# Recognizing a strand and loop on an Actinomycetes NUDIX hydrolase

Where a strand runs out into a loop, a protein can expose backbone polar groups alongside aromatic, aliphatic and charged side chains. A partner must cover the greasy surfaces while compensating the polar groups for the water they lose. Such a site on a NUDIX hydrolase from Actinomycetes was the target of a helical minibinder of 69 residues. All structures and binding effects here were computed, and none was checked by experiment.

Target sequence: MWKNLGERTVYSNPWLRVNLADVELPDGRHLDHYLIRQRPVALATAVNARGEVLLLWRHRFITDSWGWEIAAGVVEDGESLEAAAAREMLEETGWRPAGALRHLLTVEPSNGLSDARHHVYWSEGAEYMGHPEDDFESSRREWVPLKDVPELVAAGQVRAANTAAALMLLHVMHH

Starting binder: GLLTKDEAIEQMAEALRKVYEAKGYSPEKIEAELKDVREEHEKQLPDDEAANKTLKSIKKTAEDLLAEQ

A model of the two together, with the target as the first chain:
Amino acid sequence: MWKNLGERTVYSNPWLRVNLADVELPDGRHLDHYLIRQRPVALATAVNARGEVLLLWRHRFITDSWGWEIAAGVVEDGESLEAAAAREMLEETGWRPAGALRHLLTVEPSNGLSDARHHVYWSEGAEYMGHPEDDFESSRREWVPLKDVPELVAAGQVRAANTAAALMLLHVMHH
Amino acid sequence: GLLTKDEAIEQMAEALRKVYEAKGYSPEKIEAELKDVREEHEKQLPDDEAANKTLKSIKKTAEDLLAEQ
């Protein structure tokens, strides 16, 4: 078992810390291992009575690609995971959960590098509250039939791993 | 008693109107938002019972937002 004997911060900003860890291998040798400490992320979506899931069609500048995503954001200090998920869903789509959020899954998107965790929630139904304040043309909001999800994933239209996992699980749960 | 779906949606719109007014939206923006509120809920809500449940929830949220200022 590899042992983390301690870390020092090499770089930090409000979003992440890059640390260098002193790691002891099972044979007693040491190595330096970079890692990233990140804040948790909460995501929320909803499934309506027609079996459709609320998604965003979004451009990501880093990969210069378009894809279907679930609303997501960093959990703020003192905020519960469910509160963060509901807040991000409202802020990004204009919809809020119609009742209690239910935990769907938690993933570690790159656990050989980072301690980031993505917590996905969903609700049965949603309530429309108005357009989000940051309504940039790079994204749109749609209710997409869950029955179409496997085809969308296979066609490469779902690029975020947390979204792909969440949507495939929702599909299985409803089919 | 229980409102019809249409009556409940109109009350949702009026509760949200107060929120949009408090945010300083122009009359034109308010009417555009209320049109969307009516259309989205008309499409999504299956019956009167669901509409009344959503109305209660929206009224509570609007009251909380207005109280926070």

Each variant was made from the incumbent, the best design up to that point, and compared with it.

## Q44M

Binder Gln44, on helix 2, hydrogen-bonded to target Asn48 and lay against Trp95 and Trp143. Its replacement by methionine was predicted to destabilize the complex severely. No reliable binding geometry emerged. Methionine is similar in length but lacks the amide, which suggested that polarity mattered here.

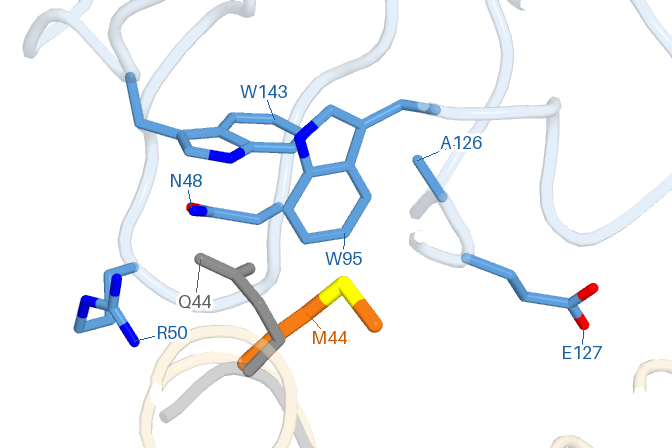
Q44M near target Asn48, Trp95 and Trp143, with the old side chain gray, the new one orange and target residues blue. These views use one predicted model apiece and draw its polar contacts as dashes; only those that persist from model to model count as bonds in the text.

## V37W, H41I, T54H and I58E

Binder Val37 and His41 rested on target Tyr128, and His41 also hydrogen-bonded to its backbone. On helix 3, Thr54 met target Glu127, while Ile58 grazed the site. The variant came out far behind in the prediction. It could not be placed with confidence, and no single replacement could be blamed.

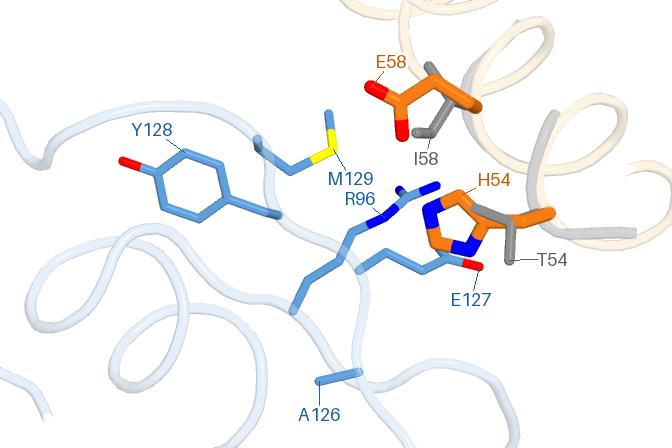
I58E and T54H, superimposed on the earlier pose, near target Arg96, Glu127 and Met129.

## Q44R

Arginine took the place of binder Gln44 beside target Asn48, Trp95 and Trp143. By the model, this variant was much less likely to bind. Its position on the target was uncertain; perhaps the longer, charged side chain fitted poorly where the neutral amide had sat.

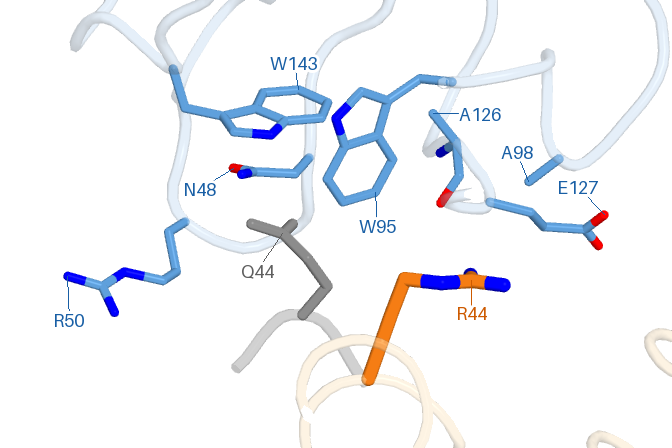
Q44R with target Asn48, Arg50, Trp95 and Trp143.

## E33N

Binder Glu33, on helix 2, lay against target His131 and hydrogen-bonded to both its side chain and its backbone. Asparagine was predicted to boost binding, and this variant became the incumbent. Asn33 kept the backbone bond and packed on target Gly130 and His131, while binder Leu16 gained contact with target Met129. A shorter, neutral side chain may have let the loop settle closer.

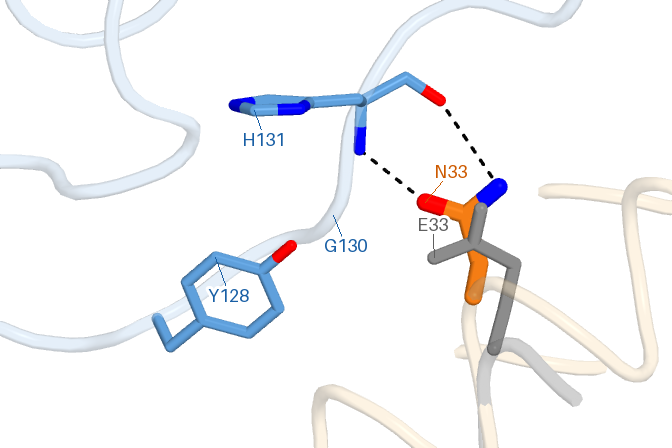
E33N beside target Tyr128, Gly130 and His131.

## L16A, V37F, Q44S and T54E

Binder Leu16, Val37 and Thr54 touched target Met129, Tyr128 and Glu127, respectively, and binder Gln44 met target Asn48 and the two tryptophans. Together the replacements were predicted to be damaging. Phe37 reached target Tyr128 and Met129, but Ala16 only brushed Met129, Ser44 had no lasting partner, and Glu54 brought a like charge near target Glu127. Lost packing and repulsion may have outweighed the new hydrogen bonds from binder Ile58 and Thr61 to that glutamate.

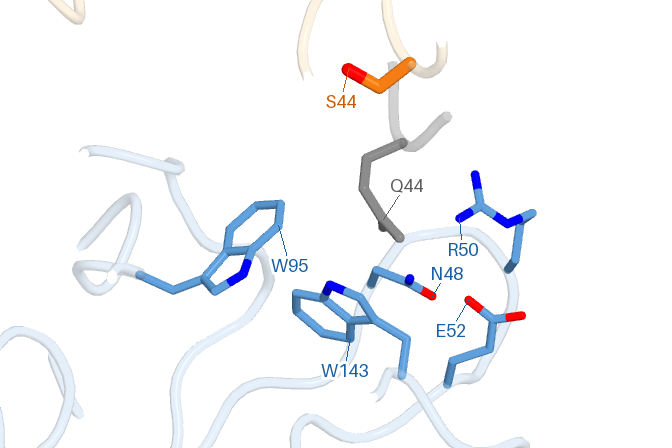
Q44S near target Asn48, Trp95 and Trp143.

## Y20F

On helix 1, binder Tyr20 hydrogen-bonded to the backbone of target Met129. Removing its hydroxyl was predicted to diminish binding. Phe20 lay against target Gly130, and binder His41 gained contact with target Glu127, but in this setting the packing apparently did not repay the lost bond.

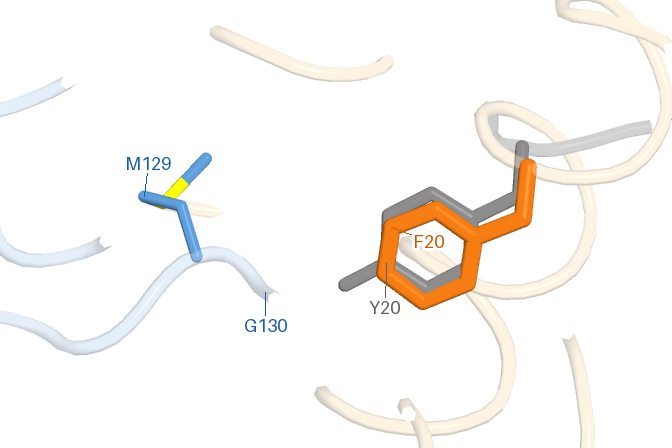
Y20F beside target Met129 and Gly130.

## H41R

Binder His41 both packed against target Tyr128 and hydrogen-bonded to its backbone. With arginine there, the variant fell far behind in the prediction. No dependable complex was found. Arginine can donate hydrogen bonds, but its flexible, charged chain may have been a poor substitute for an aromatic ring.

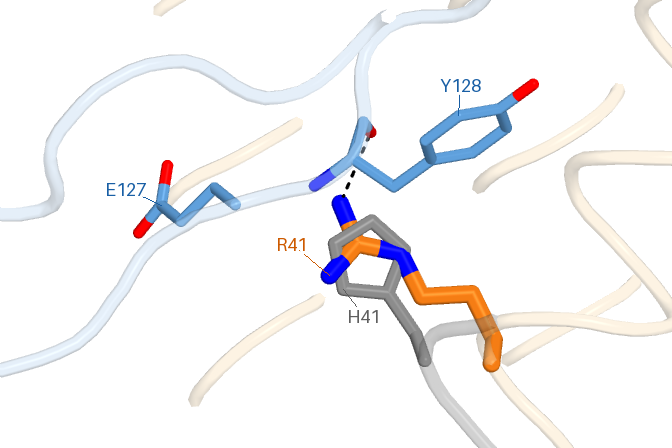
H41R next to target Glu127 and Tyr128.

## V37F, H41S, E42K and A67K

Binder Val37 and His41 both contacted target Tyr128, whereas Glu42 on helix 2 and Ala67 on helix 3 had no persistent contact. The combination was predicted to be highly damaging. The model found no convincing placement. Loss of the ring at position 41 was a plausible cause, though it could not be separated from the other replacements.

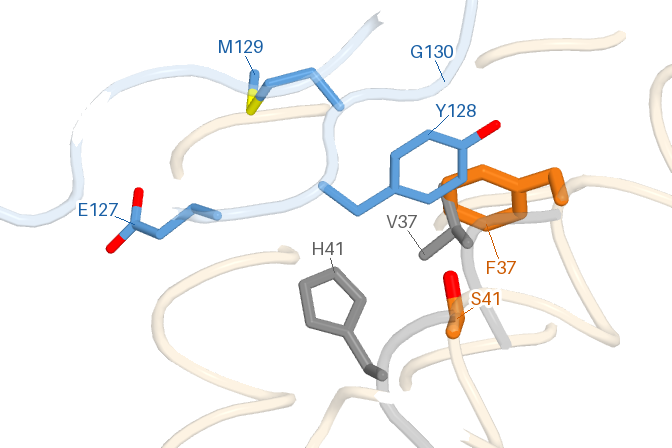
V37F and H41S along target Glu127, Tyr128, Met129 and Gly130.

## Q44G

Glycine removed the side chain through which binder Gln44 met target Asn48, Trp95 and Trp143. This was predicted to diminish binding sharply. Gly44 merely grazed target Arg50. The lost contacts probably contributed, and glycine's flexibility may also have loosened helix 2.

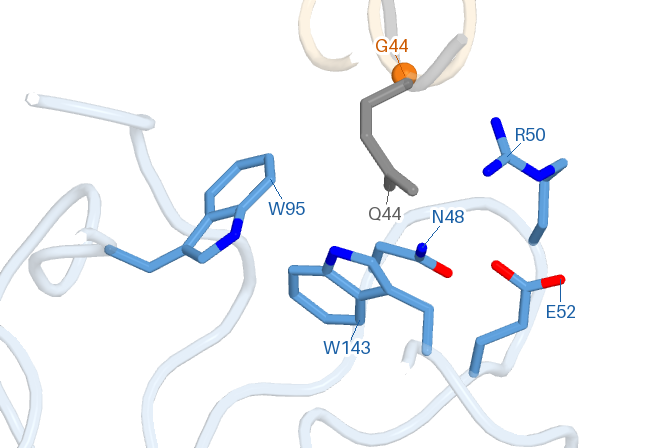
Q44G with target Asn48, Arg50, Trp95 and Trp143.

## Y25H

Binder Tyr25, in the loop after helix 1, made only glancing contact with target His131 and Glu133. The histidine variant came out behind in the prediction. His25 skimmed target His131, Pro132 and Asp134, and binder Lys29 gained contact with that aspartate. These changes did not explain the decline.

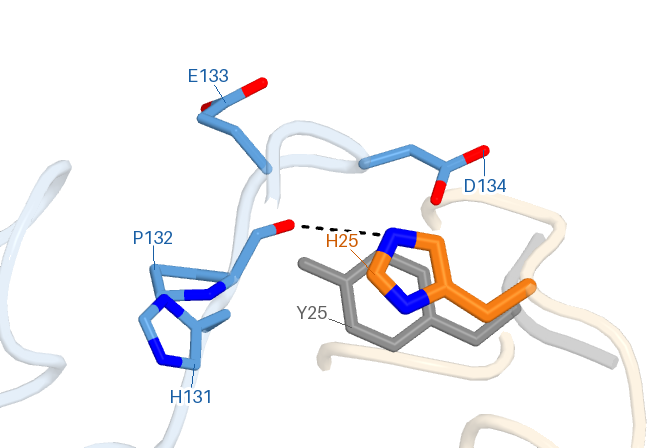
Y25H near target His131, Pro132, Glu133 and Asp134.

## Y25E

The same binder tyrosine, at the fringe of target His131 and Glu133, was replaced by glutamate. The model rated this variant less likely to bind. Glu25 held no steady contact. Together with Y25H, this suggested that the larger ring contributed more than its light contacts implied.

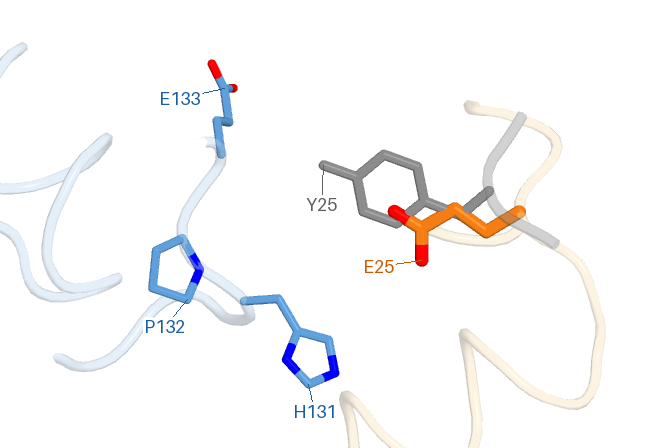
Y25E near target His131, Pro132 and Glu133.

## Q44R with Asn33 in place

Arginine again replaced binder Gln44, the partner of target Asn48, Trp95 and Trp143, now in the incumbent carrying E33N. It was predicted to destabilize the complex greatly. As before, no trustworthy arrangement emerged, so the change at position 33 apparently could not offset it.

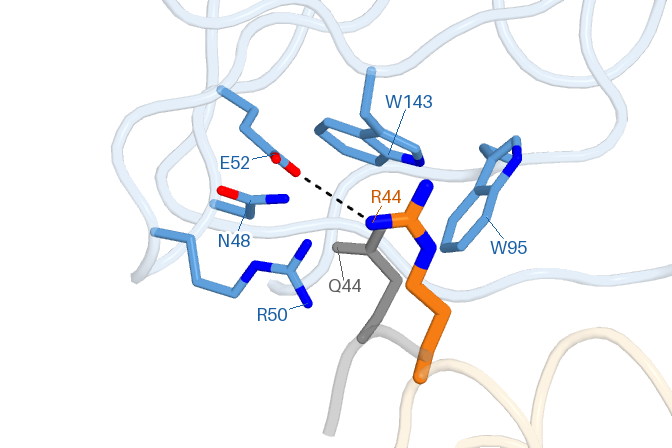
Q44R among target Asn48, Arg50, Glu52, Trp95 and Trp143.

## H41Y

Tyrosine replaced binder His41, which lay on target Tyr128 and bonded to its backbone. The replacement was predicted to stabilize the complex and joined E33N in the incumbent. Tyr41 preserved both interactions, consistent with a preference for a ring that can hydrogen-bond.

The surrounding contacts shifted as well. Binder Ile58 and Thr61 engaged target Glu127 as binder Thr54 left it. Hydrogen bonds from binder Lys43 to target Arg50 and from binder Gln44 to target Asn48 disappeared, so the Asn48 bond alone was unlikely to explain the sensitivity of position 44.

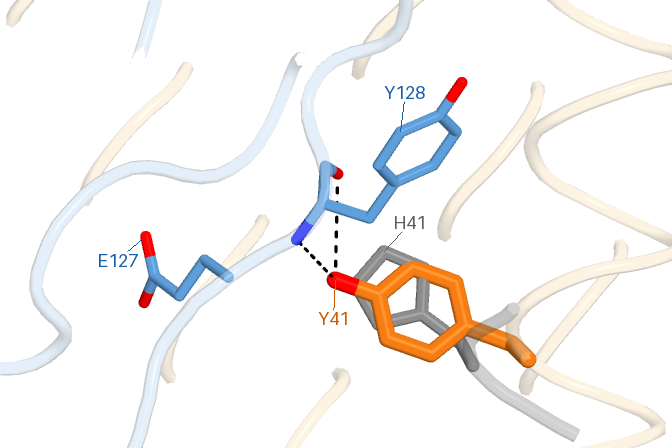
H41Y beside target Glu127 and Tyr128.

## L16V

Binder Leu16, on helix 1, rested against target Met129. Shortening it to valine was predicted to be damaging. Val16 still reached that methionine, and binder Tyr20 gained contacts along the target loop. However, binder Asp36 left target Tyr128, binder Glu40 lost a salt bridge to target Arg141, and the backbone of binder Gln44 lost a bond to target Arg50. The gains near the loop may have come at the expense of helix 2.

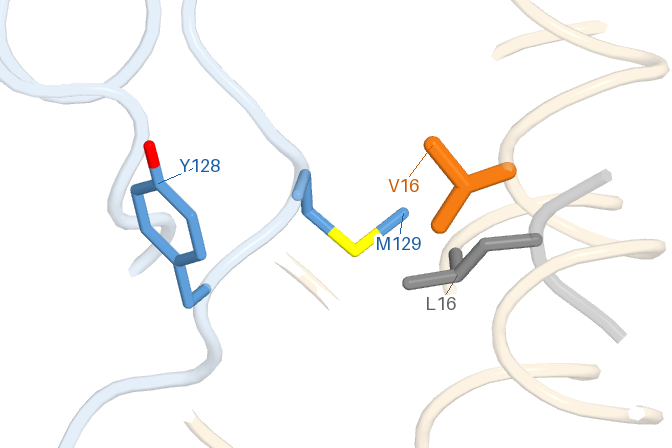
L16V near target Tyr128 and Met129.

## L16V, Y20F, D36S and T61I

Binder Leu16 touched target Met129, and Tyr20 bonded to its backbone. Binder Asp36 met target Tyr128, while binder Thr61 hydrogen-bonded to target Arg96 and Glu127 and lay against Arg96 and Met129. This variant came out ahead in the prediction, and all four replacements were kept.

Val16 retained its contact, Phe20 covered target Gly130 and Pro132, Ser36 made only faint contact, and Ile61 lay across target Arg96, Glu127 and Met129. Binder Lys29 and Asn33 reached target Pro132, and binder Tyr41 bonded to target Glu127, although links to target Arg141 and Arg50 were lost. Broader packing may have repaid the missing polar interactions. L16V and Y20F had each fallen behind alone, so either their effects depended on context or the other replacements outweighed them.

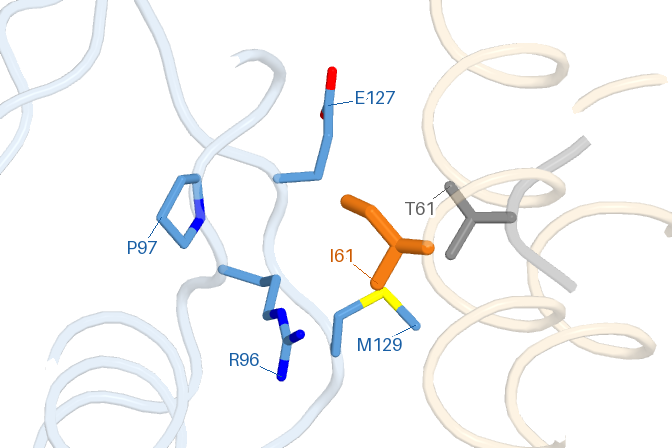
T61I with target Arg96, Pro97, Glu127 and Met129.

## The design carrying L16V, Y20F, E33N, D36S, H41Y and T61I

This last incumbent was the best overall. It came out far ahead of the starting binder in the prediction, with a confidently modeled interface.

Final sequence: GLLTKDEAIEQMAEAVRKVFEAKGYSPEKIEANLKSVREEYEKQLPDDEAANKTLKSIKKIAEDLLAEQ

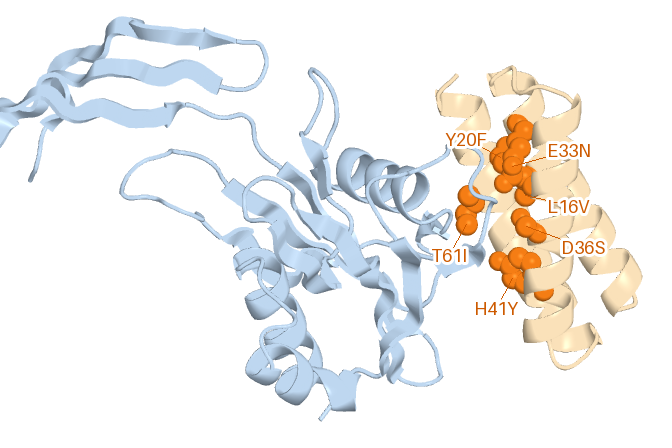
The final complex, with the target pale blue, the binder pale orange and the side chains that differ from the start as orange spheres.

At the center of the interface, the predictions favored a hydrogen-bonding ring at binder position 41, tyrosine over histidine, with binder Val37 and Glu40 also against target Tyr128. Along the target loop, they favored a short, neutral amide at binder position 33 and tyrosine at 25, which in the final model bonded to target Glu133.

Nonpolar side chains supplied much of the remaining contact: binder Val16, Ile58 and Ile61 around target Met129, binder Phe20 on target Gly130 and Pro132, and binder Leu65 on target Leu90 and Arg96. Binder Ser57 added a hydrogen bond to target Glu127, and binder Glu68 a salt bridge to target Arg96. The binder's Val16, Phe20, Ser36 and Ile61 were favored only as a set.

The predictions disfavored every variant that lost the ring at position 41 or replaced binder Tyr25. They also disfavored every variant that replaced binder Gln44, even though it was not among the final design's main contacts.